Antibody Fv substitutions against serine-protein kinase RsbW

The binder covers a surface of the bacterial serine-protein kinase RsbW where exposed strands run beside the end of a helix and a proline-containing loop. No assay stands behind this page: the structures and all effects on binding are a model's predictions.

Target sequence: MKNIKNKIDKKLTIKSSTANLSTVRNFIKSSALECGFDEETTGKIILAVDEACTNIIKHAYNYSPDGEILVNVKFYNKKFSIIITDNGSSFDSSLIPEPNLEEYLKQKKVGGLGMFLMRKLMDQIKYSHPAKGKNRVTLVKYLS

Starting Fv: VH: QITLKESGPTLVKPTQTLTLTCTVSGFSLTFLDIHWIRQPPGKALEWLGVIMSKGRKEYNAAFMSRLTITKDNSKNQVVLTMNNMDPVDTATYYCARERYVRNGLAYWGQGTLVTVSS VL: DIQMTQSPSSLSASVGDRVTITCKASQDVDHLLAWYQQKPGKAPKLLIYDASSRFTGVPDRFSGSGYGTDFTFTISSLQPEDIATYFCQQDEDLPLTFGQGTKLEIK

Predicted structure:
């Protein structure tokens, strides 16, 4: 059995092509398992990261494969953080509706379903703009 | 319309346990975290803790030995319990909610002043 | 814990003046800094989030800037209703921590 790590800080840079999502998935999988997450929880983290990266490719880069996406994984004190940074176009996140379960169930194919999924799978989601021309989403999952 | 309201006793004797309830409306506790913050008269705000949408709790280390936060999603209530109250715990107590998409505590209750006195 | 230090502690200014308040974090908080207004007996009111974004309904005269550890809050033309205490808050890590506040008064 592999040793469980109490602290990591790893980075991965990919181009904004969906062809590179498998690389991100493997990066997240190995990092989460190394920190002691089980397979089921690791699968949830991967799904949330997939959704976040897909949103960046679609909205920040408008499907251009020439953008960059930096994926930084940090773990310490049982807090697993995935910090995803892009330098694509800012989208107006104020247009993402706040969760309303009754309205969501009635609205097929309405935008914001990705945010809803990420919030369901992760413990925290934060958006920030760390520098001019940079967008960031941070996904957090706690180890038990 | 998003609202939060703190309720509970306004006067507590030293050593007693404080119990405060935050009643929320306009959103679901299954999706959003609730923070507890207090402010002693004339002093800075102090973060006490958070109960996350999935039930995980995080407490300020300074208070963690005597602080409990619980919730009942179906009643839209979050409960703060603080044991062994002391006169230095006199403060206005707030519950607050973050913005959905962006950072920042956007929604606050009106606050309730709790005085700890013999 | 990330300590937030504001300057100045109090400030007196005339209507129409430009007011500047600074906030320094003991560690890098990225862009995750908010500014609040609090009037006596009232709950804090969010003005600025993500260092520079105005919350809904906040007048254009309020602005913020900065990144990392050094942040600035500005009122471009002070109005009588802006008398309050202003404070910053970092949202990078738990515990959430607040500046000690700047009491703003009208001369």
């Amino acid at each position: 059995m592999k040793n469980i790590k109490n602290k990591i800080d790893k980075k991965l840079t990919i181009k904004s092509s969906t062809a590179n999502l498998s690389t991100v998935r493997n990066f997240i999988k190995s990092s989460a398992l190394e920190c002691g997450f089980d397979e089921e929880t690791t699968g949830k983290i991967i799904l949330a990261v997939d959704e976040a990266c897909t949103n960046i490719i679609k909205h920040a880069y408008n499907y251009s494969p020439d953008g960059e996406i930096l994926v930084n994984v940090k773990f310490y004190n049982k807090k697993f953080s995935i910090i995803i940074t892009d330098n694509g176009s800012s989208f107006d996140s104020s247009l993402i509706p706040e969760p309303n379960l009754e309205e969501y169930l009635k609205q097929k194919k309405v935008g914001g379903l990705g945010m809803f999924l990420m919030r369901k799978l992760m413990d925290q989601i934060k958006y920030s703009h760390p520098a001019k021309g940079k967008n960031r989403v941070t996904l957090v999952k706690y180890l038990s | 319309q998003i609202t939060l309201k703190e309720s509970g006793p306004t006067l507590v004797k030293p050593t007693q346990t404080l119990t405060l309830t935050c009643t929320v409306s306009g959103f679901s506790l299954t999706f959003l975290d609730i923070h507890w913050i207090r402010q002693p008269p004339g002093k800075a705000l102090e973060w006490l803790g958070v109960i996350m949408s999935k039930g995980r709790k995080e407490y300020n280390a300074a208070f963690m030995s005597r602080l409990t936060i619980t919730k009942d999603n179906s009643k839209n209530q979050v409960v703060l319990t603080m044991n062994n109250m002391d006169p230095v715990d006199t403060a206005t107590y707030y519950c607050a909610r973050e913005r959905y998409v962006r950072n920042g505590l956007a929604y606050w209750g009106q606050g309730t002043l709790v005085t700890v006195s013999s | 814990d990330i300590q937030m230090t504001q300057s100045p502690s109090s400030l007196s200014a005339s209507v129409g003046d430009r007011v500047t308040i600074t906030c320094k974090a003991s560690q890098d908080v990225d862009h995750l800094l908010a500014w609040y207004q609090q009037k006596p007996g009232k709950a804090p009111k969010l003005l600025i989030y993500d260092a520079s974004s105005r919350f809904t309904g906040v007048p254009d005269r309020f602005s913020g800037s900065g990144y990392g550890t050094d942040f600035t809050f500005t009122i471009s033309s002070l109005q009588p209703e802006d008398i309050a205490t202003y404070f910053c808050q970092q949202d990078e890590d738990l515990p959430l921590t607040f500046g000690q506040g700047t009491k703003l008064e009208i001369k």

Binder residues carry H: or L: for the heavy or light chain, and target residues have no prefix. Numbering is sequential along each chain. Each variant is built on and compared with the template, the best design so far, and its substitutions are kept only where stated.

With H:Y100->V/L:D91->W, the interface is predicted to be less stable. In the template, the CDR-H3 tyrosine lies against P97, E98, P99, M115 and R119, and the CDR-L3 aspartate forms a salt bridge with K126. The variant cannot be placed reliably, so its contacts are unknown, and neither substitution can be singled out.

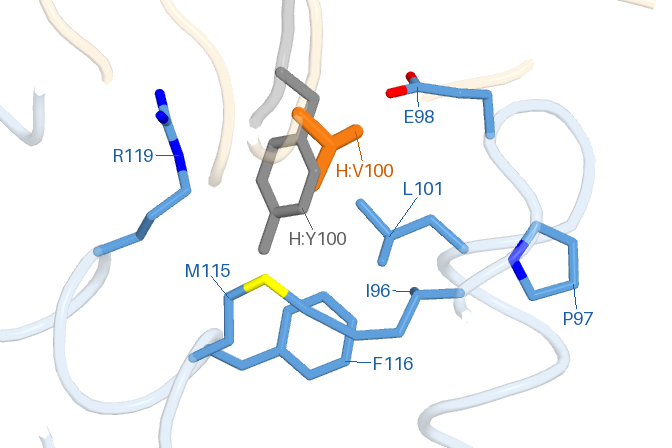
H:Y100->V near P97, M115 and R119, with the old side chain gray, the new one orange and target residues blue. Throughout, dashed lines are the polar contacts of just the one model drawn; a bond that most other predictions lack is treated as absent in the text.

H:R102->M/L:E92->Y modifies both CDR3 loops, and predicted affinity rises sharply. The methionine trades the arginine's hydrogen bond to S93 for packing against S93 and S94 and a backbone hydrogen bond to K126. The glutamate only grazed K79, whereas the tyrosine hydrogen-bonds to K74. Elsewhere, H:D33 gains a hydrogen bond to Q124 and H:E98 a salt bridge with K126, so the benefit may be spread across the interface. Both substitutions enter the template.

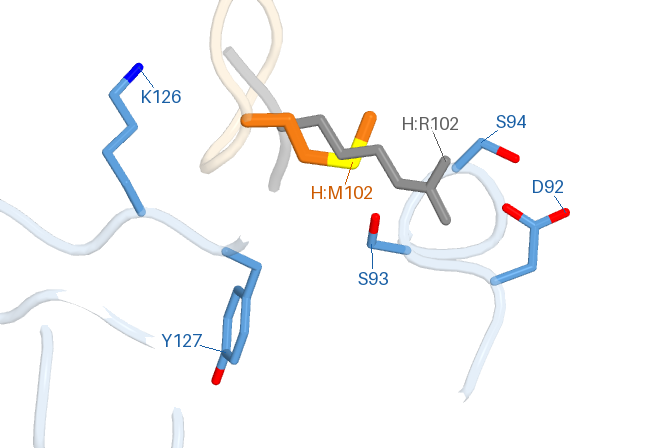
H:R102->M beside S93, S94 and K126.

For H:Y100->F, the computed effect is strongly unfavorable. The ring still lies against I96 and R119 and now meets P99, M115 and F116, but the H:D33 and H:E98 links disappear. The hydroxyl may help seat CDR-H3 in this partly polar site.

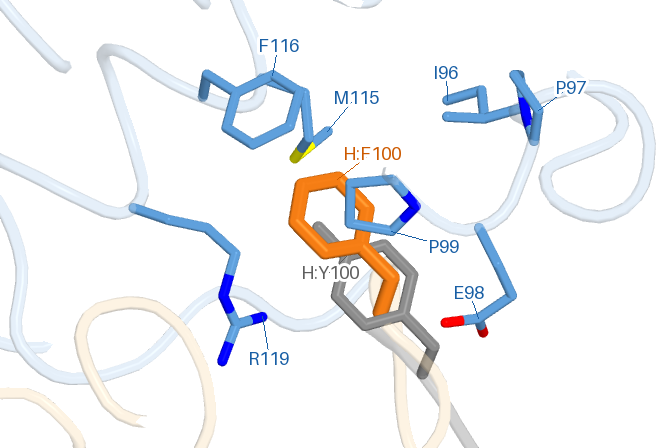
H:Y100->F among I96, P99, M115, F116 and R119.

After H:K54->E/H:R56->Q in CDR-H2, the modelled interface is far less stable. The lysine donated hydrogen bonds to the backbone of R119, K120 and M122 at the helix end, which glutamate cannot do. The Fv binds in a different orientation, with the glutamate against Y142, where the arginine had rested, and the glutamine finding no lasting partner.

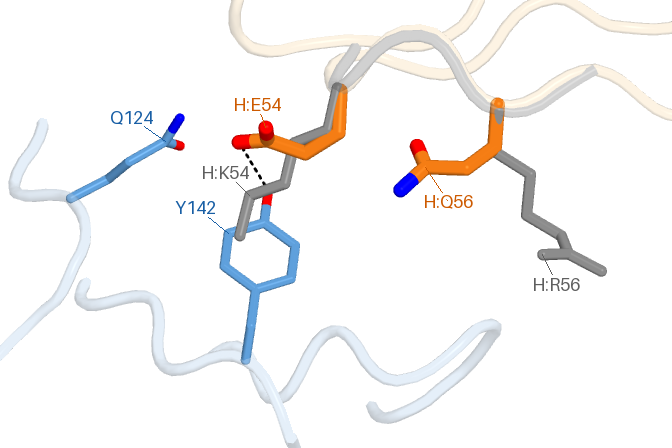
H:K54->E/H:R56->Q near Q124 and Y142, with the old binder laid onto the new pose.

H:F31->E alters CDR-H1, and predicted affinity holds about steady. Packing against R119 is lost while the backbone hydrogen bond to it survives, suggesting that the ring adds little in this template.

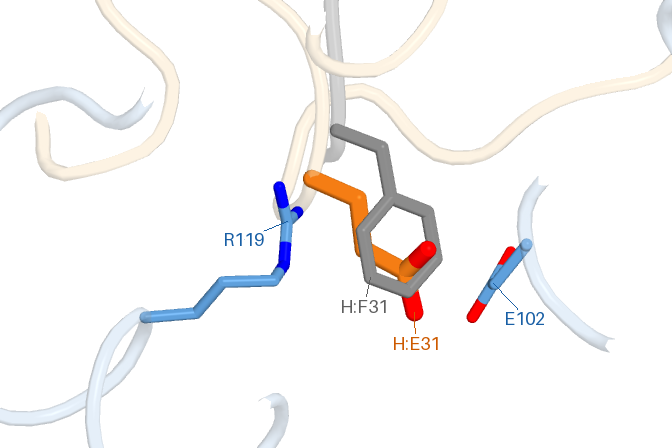
H:F31->E near E102 and R119.

The expected effect of H:N103->E/L:D50->K is strongly unfavorable for binding. These CDR-H3 and CDR-L2 residues lightly brushed the stretch from K126 to H129, and both replacements hydrogen-bond to S93 instead. The Fv shifts and loses the H:D33 and H:E98 links, which probably outweighs the new bonds.

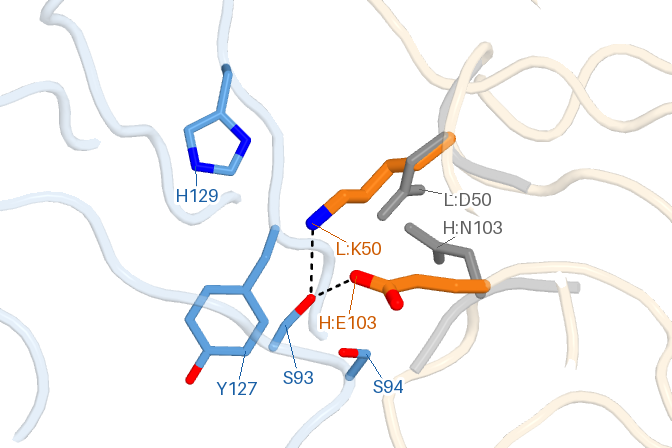
H:N103->E/L:D50->K near S93, Y127 and H129, with the old binder laid onto the new pose.

With L:S53->R, the interface is predicted to be more stable. The CDR-L2 serine had no consistent contact, while the longer arginine reaches H129 and lies against it. This added surface appears to outweigh the loss of the H:M102 backbone bond to K126. The arginine joins the template.

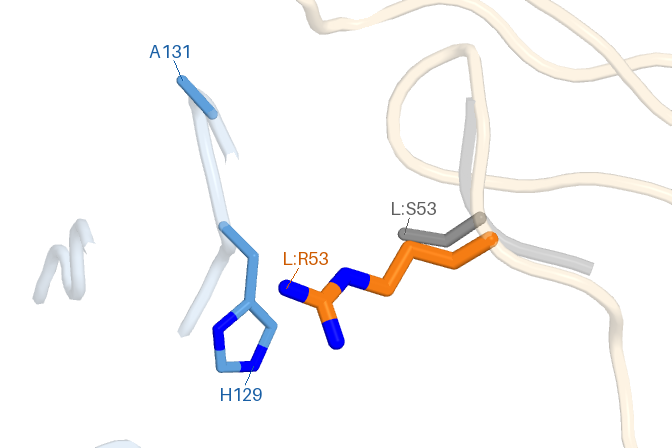
L:S53->R beside H129 and A131.

H:V101->Q/H:N103->F changes CDR-H3, and computed affinity stays about level. The glutamine keeps the valine's backbone pairing with Y127 and its packing on I125 and Y127, but gives up I96 and M115. The phenylalanine turns a glancing contact into packing on K126 and S128. A loss and a gain may be cancelling.

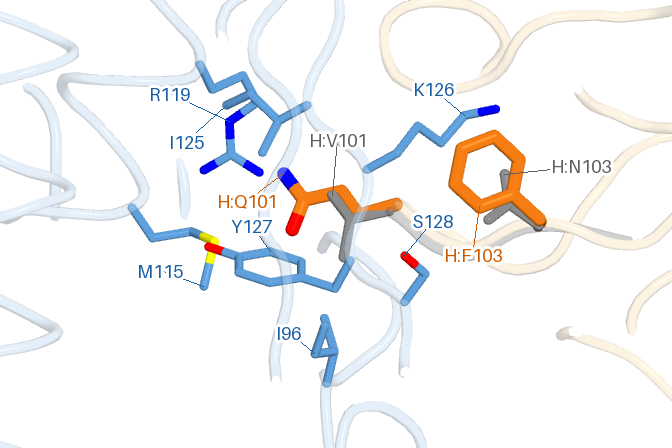
H:V101->Q/H:N103->F with I96, M115 and the strand from I125 to S128.

For H:K54->R/L:H31->M, the predicted effect is unfavorable. Of the lysine's backbone partners, the arginine retains only K120, and although it forms a salt bridge with D123, it also approaches the positive K141. In CDR-L1, the methionine stays against S128 and P130 but loses the histidine's hydrogen bond to S128 and its contact with H129 and R136. Either substitution could be responsible.

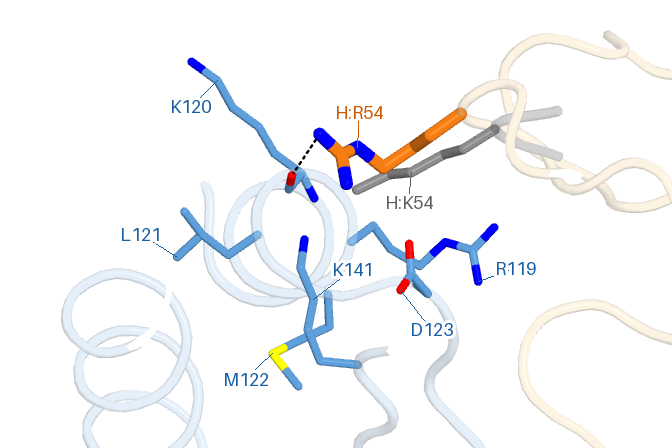
H:K54->R near K120, D123 and K141.

After H:L32->I/H:M52->I/H:N103->F, the modelled interface is more stable. In CDR-H1, H:I32 rests on E98, where the leucine had no regular partner. In CDR-H2, H:I52 covers Q124 and Y142 as the methionine did, with a less flexible side chain. H:F103 again lies over K126 and S128. Closer packing is a plausible cause, though the individual shares are unknown. All three are carried forward.

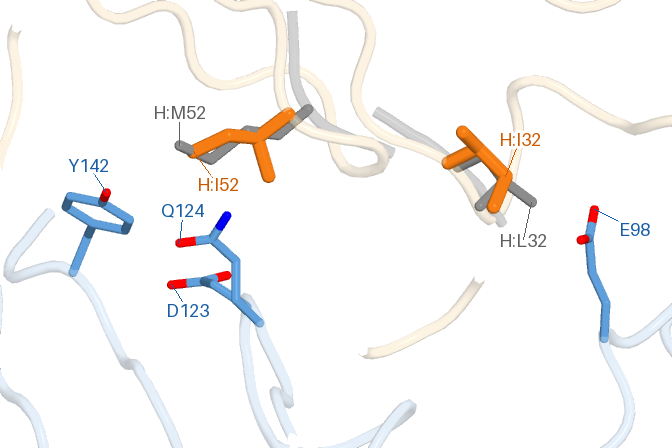
H:L32->I/H:M52->I with E98, Q124 and Y142.

H:I32->L/H:I52->M/H:F103->G reverses two of those substitutions and removes the third side chain, and predicted affinity falls steeply. The leucine leaves E98, the methionine keeps Q124 and Y142, and the glycine merely skims Y127. Glycine may also loosen CDR-H3, but its effect is mixed with the reversions.

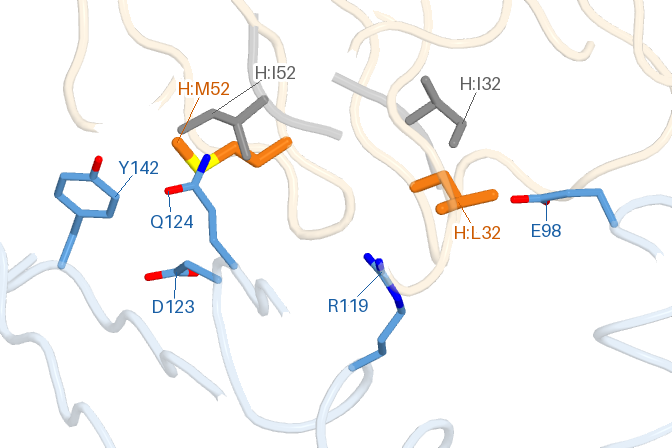
H:I32->L/H:I52->M with E98, R119, Q124 and Y142.

The computed effect of H:R97->K, at the base of CDR-H3, is unfavorable. Both side chains form a salt bridge with E98, so that contact does not explain the result. Nearby rearrangement may matter, since H:I32 loses E98 and H:Y100 loses P97.

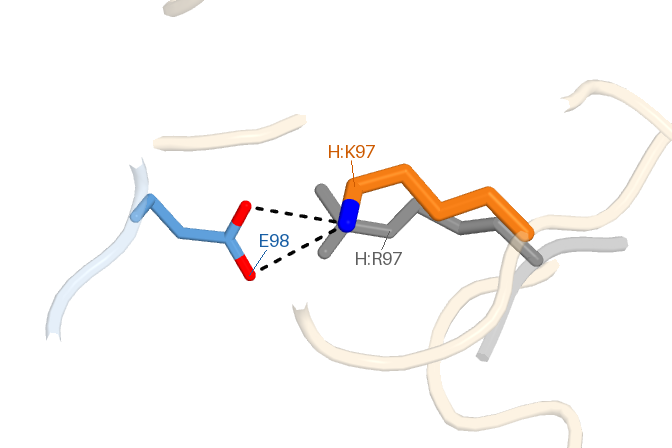
H:R97->K beside E98.

With H:I52->Q/H:V101->L/H:M102->Q, the interface is predicted to be about as stable as before. H:Q52 stays on Q124 and swaps packing on Y142 for a hydrogen bond. The leucine keeps the valine's contacts and adds M115, which H:Y100 loses. H:Q102 hydrogen-bonds to S93 where the methionine leaned on S94. These look like even trades.

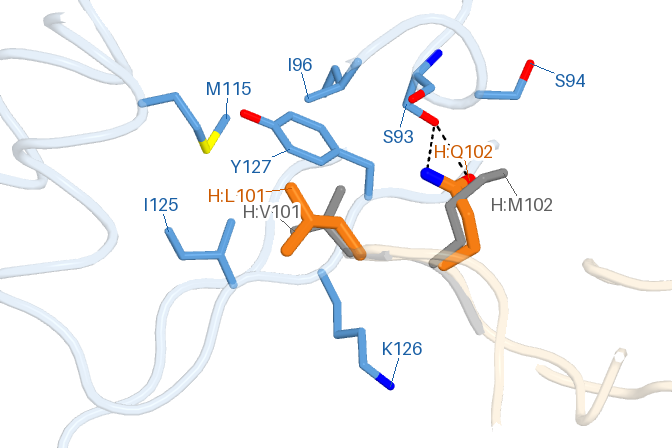
H:V101->L/H:M102->Q near S93, S94, M115 and Y127.

H:K54->Y puts a ring at the helix end, and expected affinity falls. The tyrosine rests against K120 but makes none of the lysine's hydrogen bonds to the backbone, and packing seems a poor replacement for them.

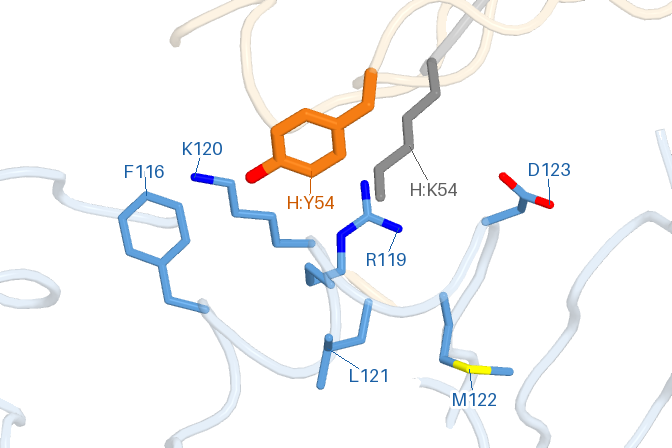
H:K54->Y beside R119, K120 and M122.

For H:Y100->R, the predicted effect is strongly unfavorable. The arginine keeps E98 and P99 and bonds to the P97 backbone, but leaves I96 and M115. Where the tyrosine hydrogen-bonded to R119, two positive charges now sit close together and probably repel.

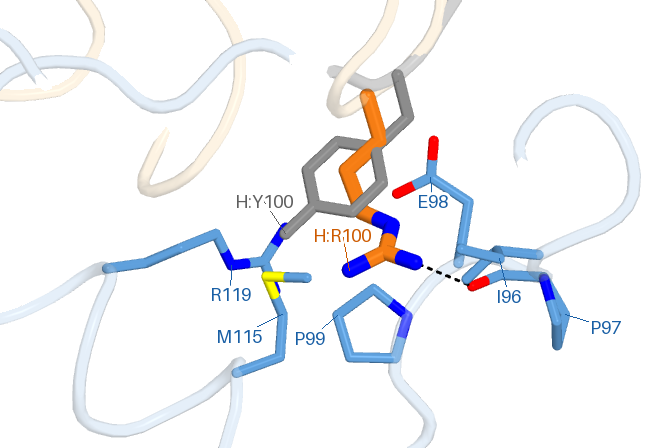
H:Y100->R among P97, E98, P99 and R119.

After H:E98->D/L:D30->A/L:D50->F, the modelled interface is far less stable. In the template, H:E98 and L:D30 form salt bridges with K126 and R136 respectively, and L:D50 bonds to the H129 backbone. Shortening one carboxylate and removing two could disrupt all of these, but no dependable placement of the variant is available to confirm it.

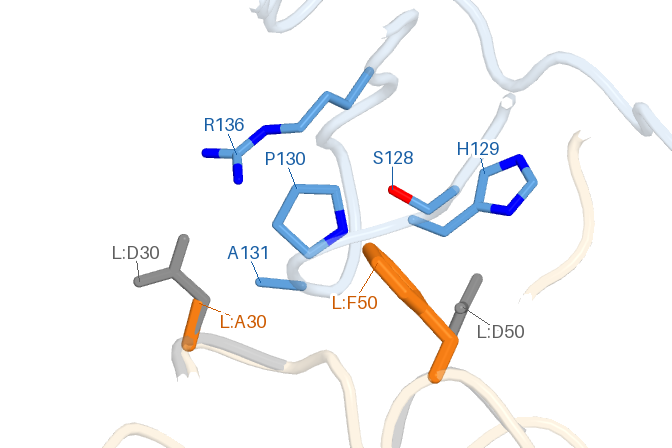
L:D30->A/L:D50->F near S128, H129 and R136, with the variant laid onto the earlier design's pose.

H:K54->D reverses a charge in CDR-H2, and predicted affinity drops sharply. The hydrogen bonds to the R119, K120 and M122 backbone vanish, and the aspartate sits near the negative D123. Exposed carbonyls at a helix's C-terminal end generally favor a cation, so an acid is probably penalized on both counts.

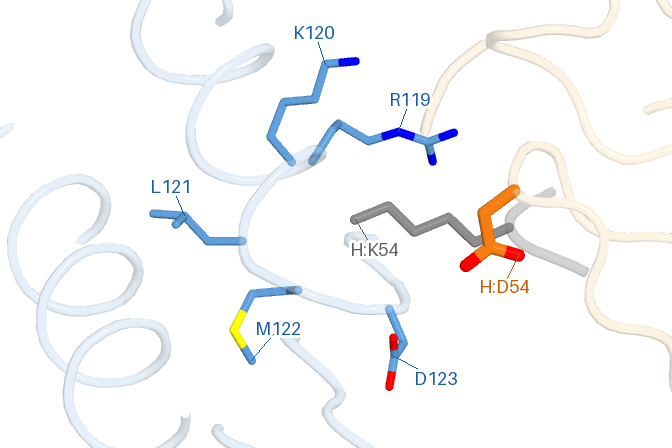
H:K54->D near R119, K120, M122 and D123.

The best design overall carries H:L32->I/H:M52->I/H:R102->M/H:N103->F/L:S53->R/L:E92->Y. It is predicted to bind far better than the starting Fv, and its interface is modelled with confidence.

Final Fv: VH: QITLKESGPTLVKPTQTLTLTCTVSGFSLTFIDIHWIRQPPGKALEWLGVIISKGRKEYNAAFMSRLTITKDNSKNQVVLTMNNMDPVDTATYYCARERYVMFGLAYWGQGTLVTVSS VL: DIQMTQSPSSLSASVGDRVTITCKASQDVDHLLAWYQQKPGKAPKLLIYDASRRFTGVPDRFSGSGYGTDFTFTISSLQPEDIATYFCQQDYDLPLTFGQGTKLEIK

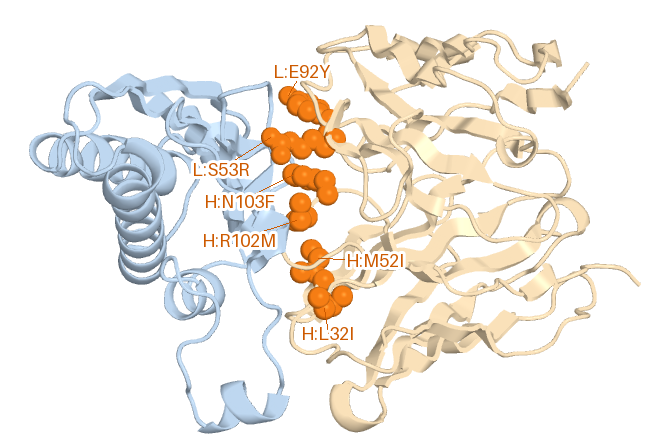
The whole final complex, with the target pale blue, the binder pale orange and side chains that differ from the start as orange spheres.

The predictions favor keeping three anchors: lysine at H:54 for the backbone at the helix end, tyrosine at H:100 between the I96 to P99 loop and R119, and arginine at H:97 opposite E98. Along the strands, they favor backbone pairing from H:101 to Y127, acids facing K126 and R136, and hydrogen-bonding groups toward Q124, S128 and H129, although this evidence is less direct.

Around those anchors, arginine at L:53, reaching H129, is the one predicted gain traced to a single substitution. Methionine at H:102 with tyrosine at L:92 is favored as a pair, and isoleucines at H:32 and H:52 with phenylalanine at H:103 as a set. H:31, H:52, H:101 and H:102 tolerate some polar replacements in the settings tried. The predictions argue against an acid or a ring at H:54, phenylalanine or a positive charge at H:100, and combinations that put glycine or glutamate at H:103 or strip the carboxylates facing the strands.